Mutating a nanobody against a kinase

The target was a kinase, possibly a single domain of it: MSQSQRFGAQHPQAAGPDAGHHPRAATLLLMVGLPGAGKTTRAKELAATHRALRLTPDHWMIPLFGDSTADGRRWVLEGRLISVALQALRLGTSVVLDYGLWSRDERSALRWLARSVGASCQVVYLPVDRDVQLARIAHRQETTPHQTFPMSEADLDAWREQFQVPDAAELDGGEIPTPPPGWPGWQEWAVDTWPSCTDS

The starting binder was this nanobody, with each chain numbered sequentially: QVKLQQSGGGLVQPGGSLRLSCAASESISGVYKMGWYRQAPGNQRELVATINFDGRIYYADSVKGRFTISRDNAKNTVYLQMNNLEPGDTAVYYCNLKYYEKDYPRMSYWGQGTQVTVSS

Computed backbone of the complex, before any changes:
Amino acid sequence: MSQSQRFGAQHPQAAGPDAGHHPRAATLLLMVGLPGAGKTTRAKELAATHRALRLTPDHWMIPLFGDSTADGRRWVLEGRLISVALQALRLGTSVVLDYGLWSRDERSALRWLARSVGASCQVVYLPVDRDVQLARIAHRQETTPHQTFPMSEADLDAWREQFQVPDAAELDGGEIPTPPPGWPGWQEWAVDTWPSCTDS
Amino acid sequence: QVKLQQSGGGLVQPGGSLRLSCAASESISGVYKMGWYRQAPGNQRELVATINFDGRIYYADSVKGRFTISRDNAKNTVYLQMNNLEPGDTAVYYCNLKYYEKDYPRMSYWGQGTQVTVSS
């Protein structure tokens, strides 16, 4: 039985991967979600699927500084890890940033930076309902109390108030908004937010 | 929750000076970024100045050379010294404190606003 449209030959069996496409340039994947949303589990899956470098500031904070809070040094570390991410993207290696990224400005800056090195950027939003979040946090406090932070419902509500849910443009890779008024560009905004986020 | 109490401001003639203060209810020595923003009627809130945890300062072009941001950790207060004021500086000024805690990155708190009016 021939493949339908070829002279003298039938198509092979069901089409395999699209052999005419080249892999896209490297992708920066931004993990976005509140505590309890399952970001780490999803980040590990995406890193395996994309053969990506996963960068998680929390994995660096304790070995470098002895705690996860470090009085602003986290922002310097986050900047250095962004610099590593940009270098990896230039080399064709995808990156998963497991940063949380609650604000639209932070996500816009990172989307801009990825495009500035010729990479694409995907916002990976993990929503979690308030009641589901509460149940997950309560369960972790019961089963792994040394790995959890005590919190109240008021803390959780403050987190949800501060969190800026990604909009359609962010999720679909659409236009990046201009920087907030008073900033000439996203590079200036990013360097102010994450010292050392570029090698220049 | 951190509370920010602003003071200063008022009416001044062009060329005059004012100093704005923003007192925090908690220590600011560990705060990663503090800033001043302003909003004139009908406009978006815009950056005026920021000071980072490492002392690095950024000024919007419109105020550079005329305004000075500073902090006093002992008083948990951030200041904006405004010199050579122009009518275009008329706005409500807001202080902002971006606080970093374990598992709560980028918590943001705003002061109540302080009116500055530069009348010609």

All structures and binding effects described here were predicted by computation, and none was measured.

1. With arginine in place of Lys33 and leucine in place of Pro105, the binder's predicted binding stayed about flat. Arg33 kept the salt bridge to target Asp192 but lost the hydrogen bond to Thr193. Where proline had only grazed target Trp102, leucine lay against Pro35, Trp102 and Trp159. The added hydrophobic contact brought no net gain, and the starting design remained the running best.

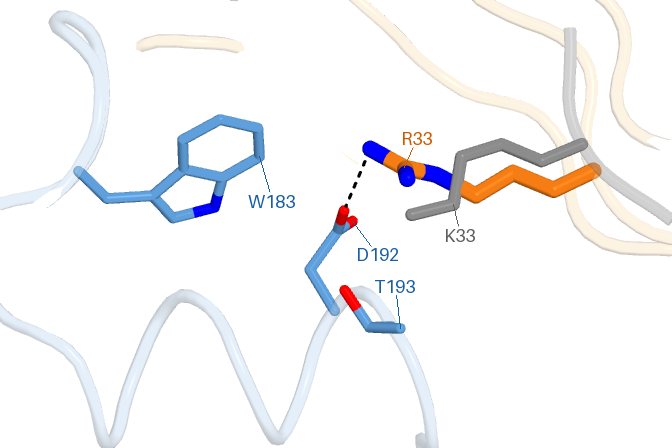
Arginine in place of Lys33 near target Trp183, Asp192 and Thr193, with the old side chain gray, the new one orange and target residues blue. These views use one predicted model apiece and draw its polar contacts as dashes; the discussion ignores those that don't recur across predictions.

2. The mutant with isoleucine in place of Tyr32 was predicted to bind more strongly than the running best. Both side chains rested against target Trp75 from CDR1, and binder Lys33 actually lost its hydrogen bond to target Thr193. The contacts did not explain the gain, though a compact aliphatic group may have fitted the tryptophan better. Ile32 was carried forward.

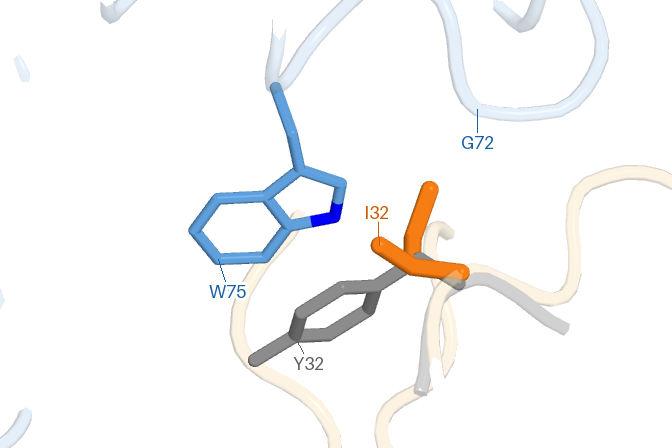
Isoleucine in place of Tyr32, with target Gly72 and Trp75.

3. The model said that serine in place of Phe53, valine in place of Asp54 and arginine in place of Tyr58, all in CDR2, strengthened the interface. Serine gave up phenylalanine's packing against target Gly72 and Val76. Valine found a nonpolar partner in target Pro195, where aspartate had made no lasting contact, and arginine kept tyrosine's contact with target Trp183 while adding Pro184. No single mutation could be credited, and all three were kept.

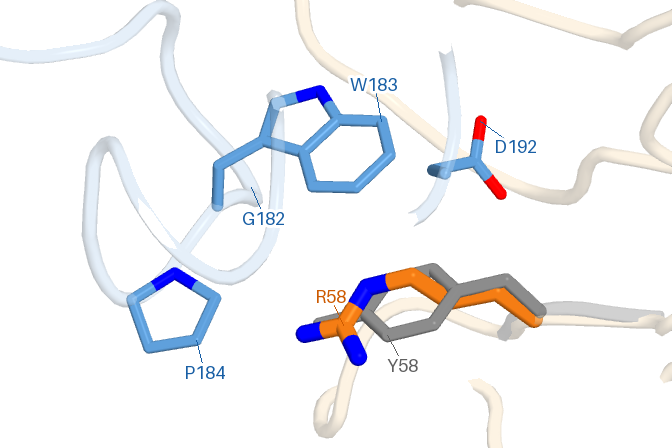
Arginine in place of Tyr58, with target Gly182, Trp183, Pro184 and Asp192.

4. Carrying glycine in place of Pro105 and serine in place of Arg106, the binder was essentially unchanged in modelled binding. In CDR3, Arg106 had leaned on target Trp75 and formed salt bridges with Glu78 and Glu106. Serine offered only a hydrogen bond to Glu106, and glycine lost proline's contact with target Trp102. The salt bridges may have been worth less than they looked, since pairing charges means stripping water from them. Neither mutation was retained.

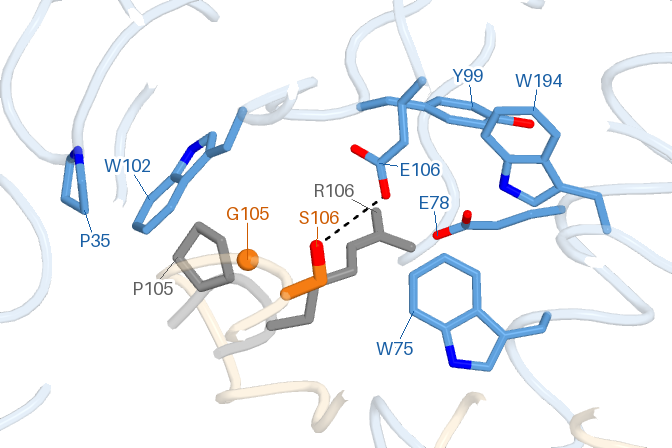
Serine in place of Arg106 and glycine in place of Pro105, with target Trp75, Glu78, Trp102 and Glu106.

5. When glutamine was put in place of Asn52 and arginine in place of Tyr100, predicted binding went down sharply. Asn52 had hydrogen-bonded to the backbone of target Asp192, and Tyr100 had touched target Thr69 and hydrogen-bonded to Arg74. The mutant could not be placed reliably on the target, so its contacts were unknown. Glutamine may have been too long, or arginine may have been repelled by Arg74. Both were discarded.

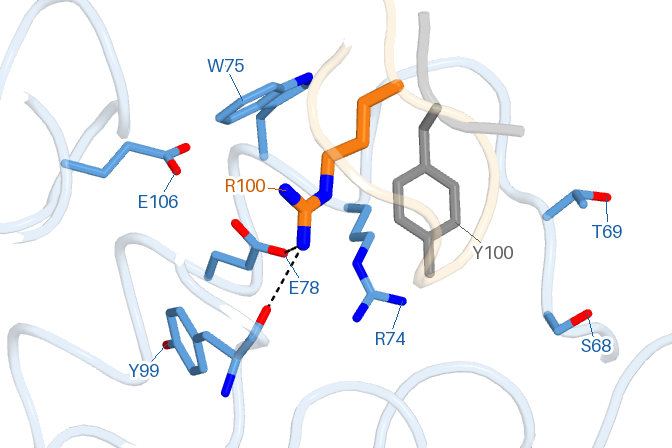
Arginine in place of Tyr100, with target Thr69, Arg74, Trp75 and Glu78.

6. The mutant with arginine in place of Asn52 and glutamine in place of Asp103 was computed to bind less strongly than the running best. Arg52 kept the bond to the backbone of target Asp192 and reached Pro195, but binder Val54 lost its own contact with that proline. Gln103 stayed against target Phe149 and added hydrogen bonds to Ser68 and Arg74. Crowding in CDR2 was a plausible but untested cause, and the pair was dropped.

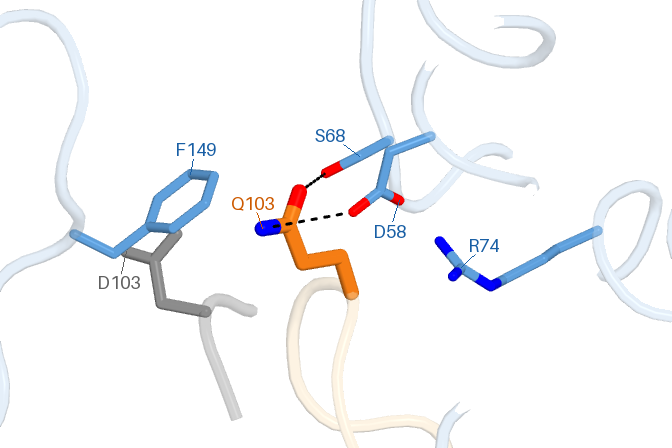
Glutamine in place of Asp103, with the old binder laid onto the new pose beside target Asp58, Ser68, Arg74 and Phe149.

7. According to the model, phenylalanine in place of Val54 weakened the interface. The ring retained valine's contact with target Pro195 and reached Val76, but binder Asn52 lost both its packing and its hydrogen bond with target Asp192. The extra bulk seemed to have bought hydrophobic contact at the expense of a neighbouring polar anchor. Valine stayed.

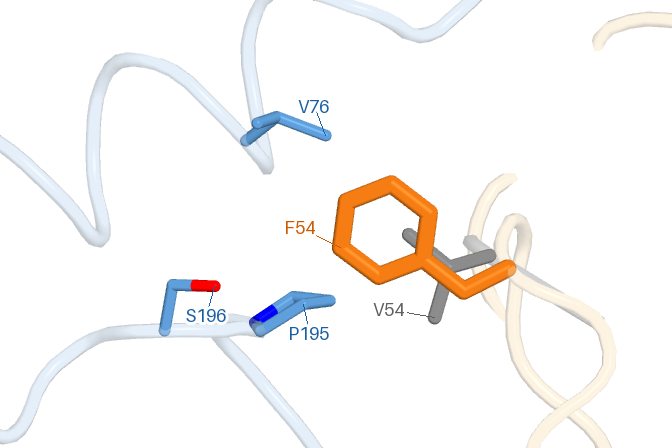
Phenylalanine in place of Val54, with target Val76, Pro195 and Ser196.

8. With valine in place of Ile32, the binder was about level with the running best in predicted binding. Valine no longer reached target Gly72 but still sat against Trp75. This suggested that a branched aliphatic side chain on the tryptophan was sufficient, and that isoleucine's extra carbon mattered little. The running best kept Ile32.

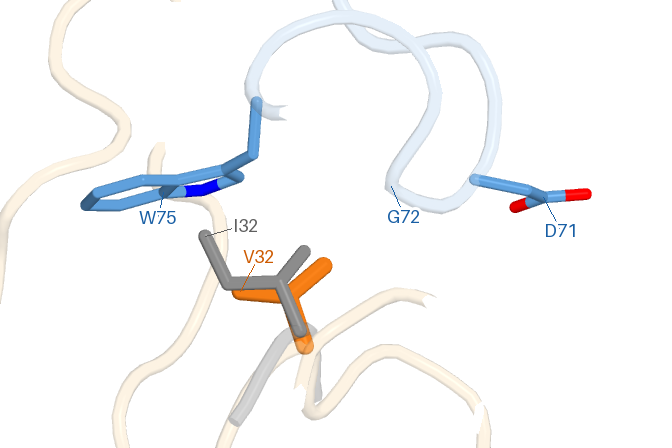
Valine in place of Ile32, with target Asp71, Gly72 and Trp75.

9. When the binder received arginine in place of Lys33 and threonine in place of Arg106, computed binding went up. Arg33 preserved lysine's bonds to target Asp192 and Thr193 and added contact with Trp183. Thr106 exchanged the salt bridges for a hydrogen bond to target Glu106 and, unlike the earlier serine, stayed against Trp75. Arg33 had brought no gain alongside Leu105, so the credit belonged to this pair together, and both were carried forward.

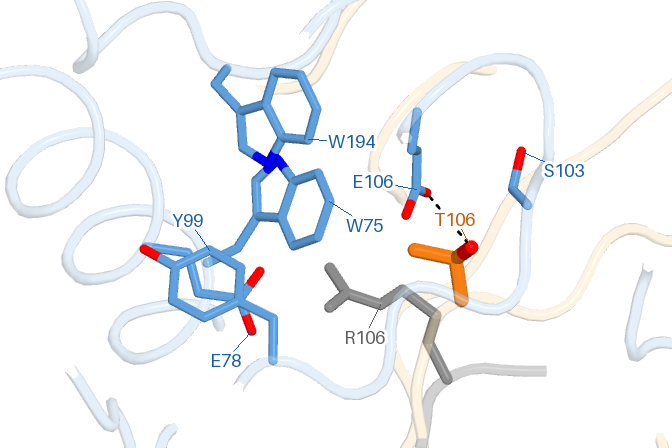
Threonine in place of Arg106, with target Trp75, Glu78 and Glu106.

10. The mutant with valine in place of Tyr104 and glycine in place of Pro105 was expected to bind about as strongly as the running best. Valine maintained tyrosine's contacts with target Phe149 and Trp159, and engaged Trp102 through packing and a backbone hydrogen bond, while glycine only brushed that tryptophan. This aromatic patch apparently did not require an aromatic partner. Neither mutation was adopted.

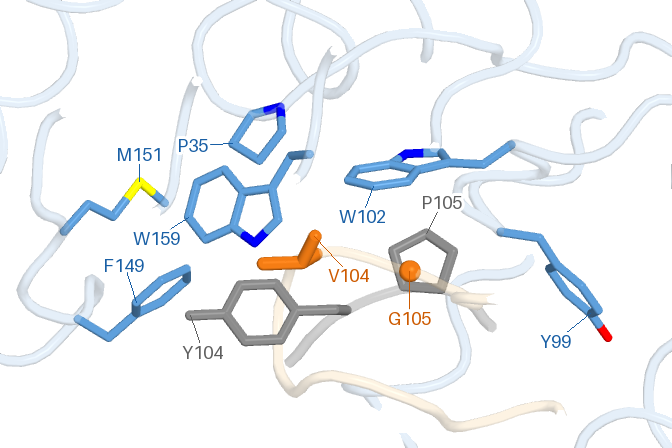
Valine in place of Tyr104 and glycine in place of Pro105, with target Trp102, Phe149 and Trp159.

11. The model said that asparagine in place of Arg58 greatly weakened the interface. Arginine had lain against target Trp183, whereas asparagine merely skimmed Asp192. Binder Arg33 also lost contact with Trp183, and a restored backbone bond between binder Leu47 and target Pro181 did not compensate. Tyrosine and arginine had both reached the tryptophan, suggesting that position 58 needed length and a flat surface. Arg58 stayed.

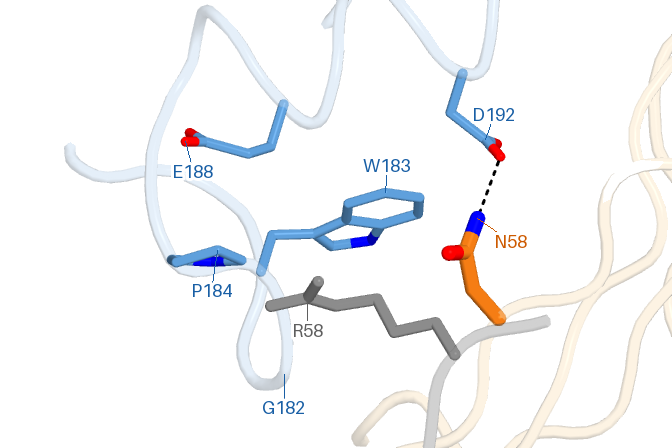
Asparagine in place of Arg58, with target Gly182, Trp183, Pro184 and Asp192.

12. Carrying serine in place of Asp103 and glycine in place of Pro105, the binder was improved in predicted binding. Asp103 had touched target Phe149 and, in the starting design, sat near the like charge of target Asp58. Serine instead hydrogen-bonded to Asp58 and Ser68, plausibly turning repulsion into attraction. Glycine loosened the contact with target Trp102, while binder Gly30 and Arg58 gained hydrogen bonds to target Trp75 and Gly182, respectively. Gly105 had appeared earlier without a gain, which pointed toward serine without isolating it. Both joined the running best.

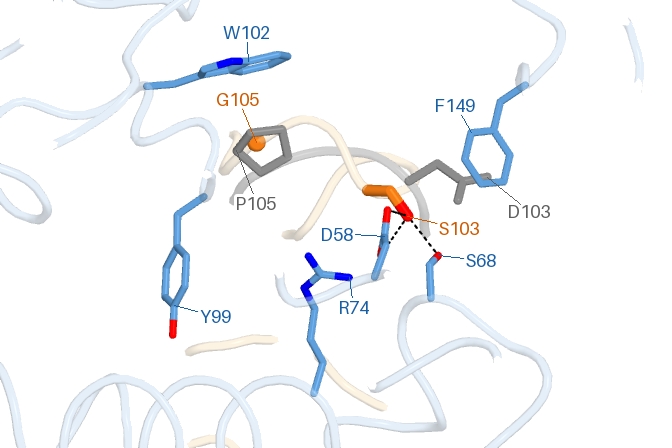
Serine in place of Asp103 and glycine in place of Pro105, with target Asp58, Ser68, Trp102 and Phe149.

13. With methionine in place of Thr106 and arginine in place of Met107, modelled binding went down. Met106 touched target Trp75, Glu106 and Trp189 but lacked threonine's hydrogen bond. Met107 had nestled among target Trp102, Ala158, Trp159 and Gln162, of which arginine retained only Gln162. A charge probably suited that largely nonpolar site poorly, although either mutation could have contributed. Both were rejected.

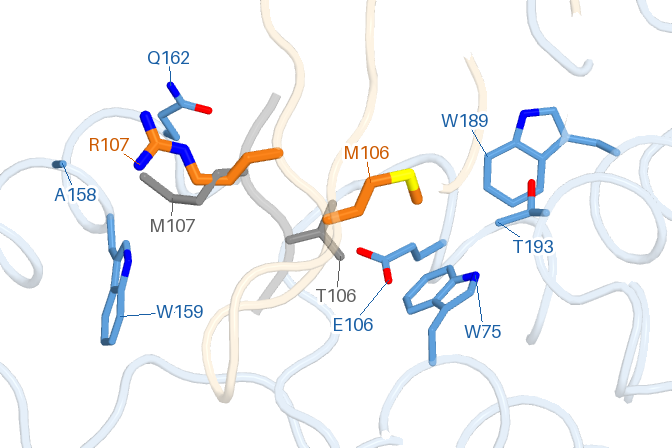
Methionine in place of Thr106 and arginine in place of Met107, with target Trp75, Glu106, Trp159 and Gln162.

14. The mutant with leucine in place of Ser29, aspartate in place of Tyr100 and arginine in place of Tyr104 was predicted to bind about as well as the running best. Position 29 hardly engaged the target in either form. Asp100 stayed against target Trp75 but lost Arg74, which binder Ser103 picked up. Arg104 kept tyrosine's partners except target Met151, perhaps because its long side chain could also lie along aromatic rings. None of the three was kept.

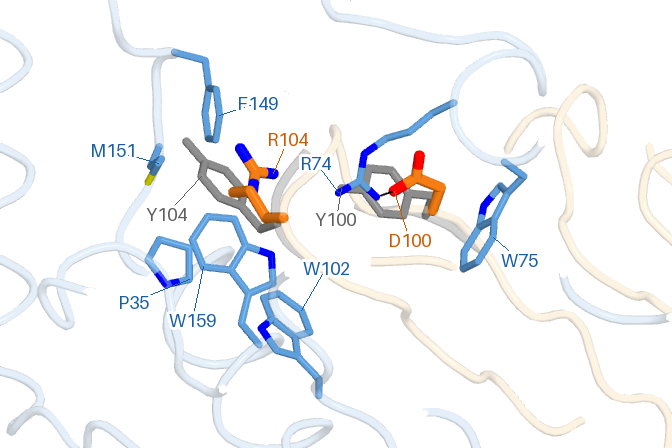
Arginine in place of Tyr104 and aspartate in place of Tyr100, with target Arg74, Trp75, Trp102, Phe149 and Trp159.

15. In the model, arginine in place of Ser53 and phenylalanine in place of Tyr100 left the interface about as strong as before. Arg53 traded serine's contact with target Trp75 for packing and a hydrogen bond at Gly72. Phe100 lost the hydrogen bond to target Arg74 but lay against Arg74, Trp75 and Glu78, suggesting that the tyrosine hydroxyl was dispensable in this setting. The running best stood.

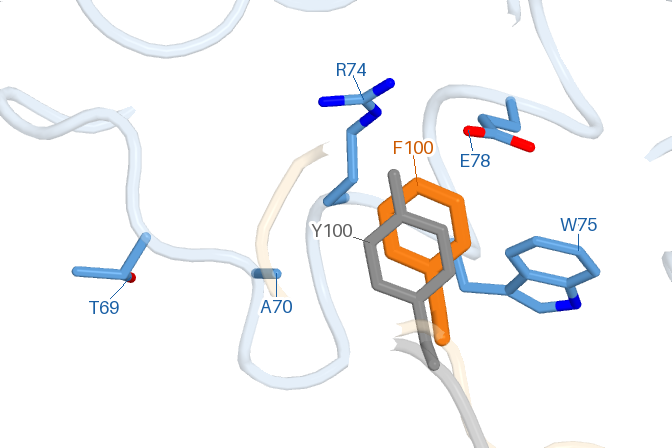
Phenylalanine in place of Tyr100, with target Arg74, Trp75 and Glu78.

The overall best was mutant 12, which differed from the start by Ile32, Arg33, Ser53, Val54, Arg58, Ser103, Gly105 and Thr106. It was predicted to bind far better than the starting design, with a confidently modelled interface.

Its sequence was: QVKLQQSGGGLVQPGGSLRLSCAASESISGVIRMGWYRQAPGNQRELVATINSVGRIRYADSVKGRFTISRDNAKNTVYLQMNNLEPGDTAVYYCNLKYYEKSYGTMSYWGQGTQVTVSS

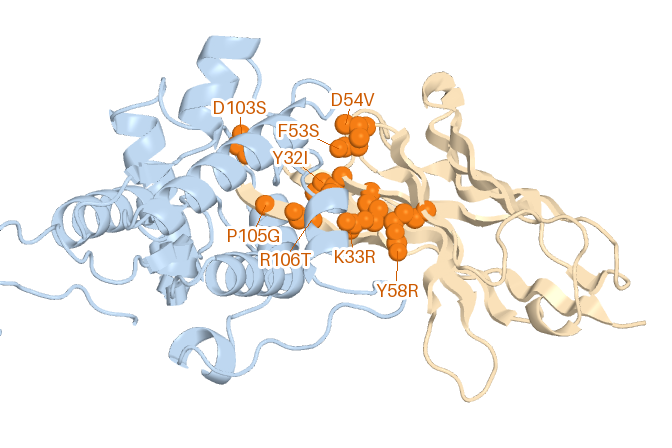
The whole final complex, with the target pale blue, the binder pale orange and the side chains that differ from the start as orange spheres.

The predictions favored a binder that covered the target's tryptophans and met its acidic residues with suitable polar partners. In CDR1, that meant isoleucine or valine at position 32 against target Trp75, and a positive side chain at 33 for target Asp192. In CDR2, they favored asparagine at 52 for the backbone of Asp192, a compact hydrophobic residue at 54 for target Pro195, and a long, flat-ended side chain at 58 for target Trp183.

In CDR3, where mutations were only tested in combination, they favored small hydroxyl-bearing residues at 103 and 106, facing target Asp58 and Glu106 respectively. Binder Tyr104 and Met107 covered the patch around target Trp102 and Trp159, although 104 tolerated other side chains that preserved most of that packing.

The clearest things to avoid were a short polar residue at binder position 58 and a bulky ring at 54. Paired mutations also argued, less directly, against longer residues at 52, arginine at 100 or 107, and methionine at 106. Added contacts alone were no assurance of better predicted binding, particularly when a larger side chain cost a neighbour its hold on the target.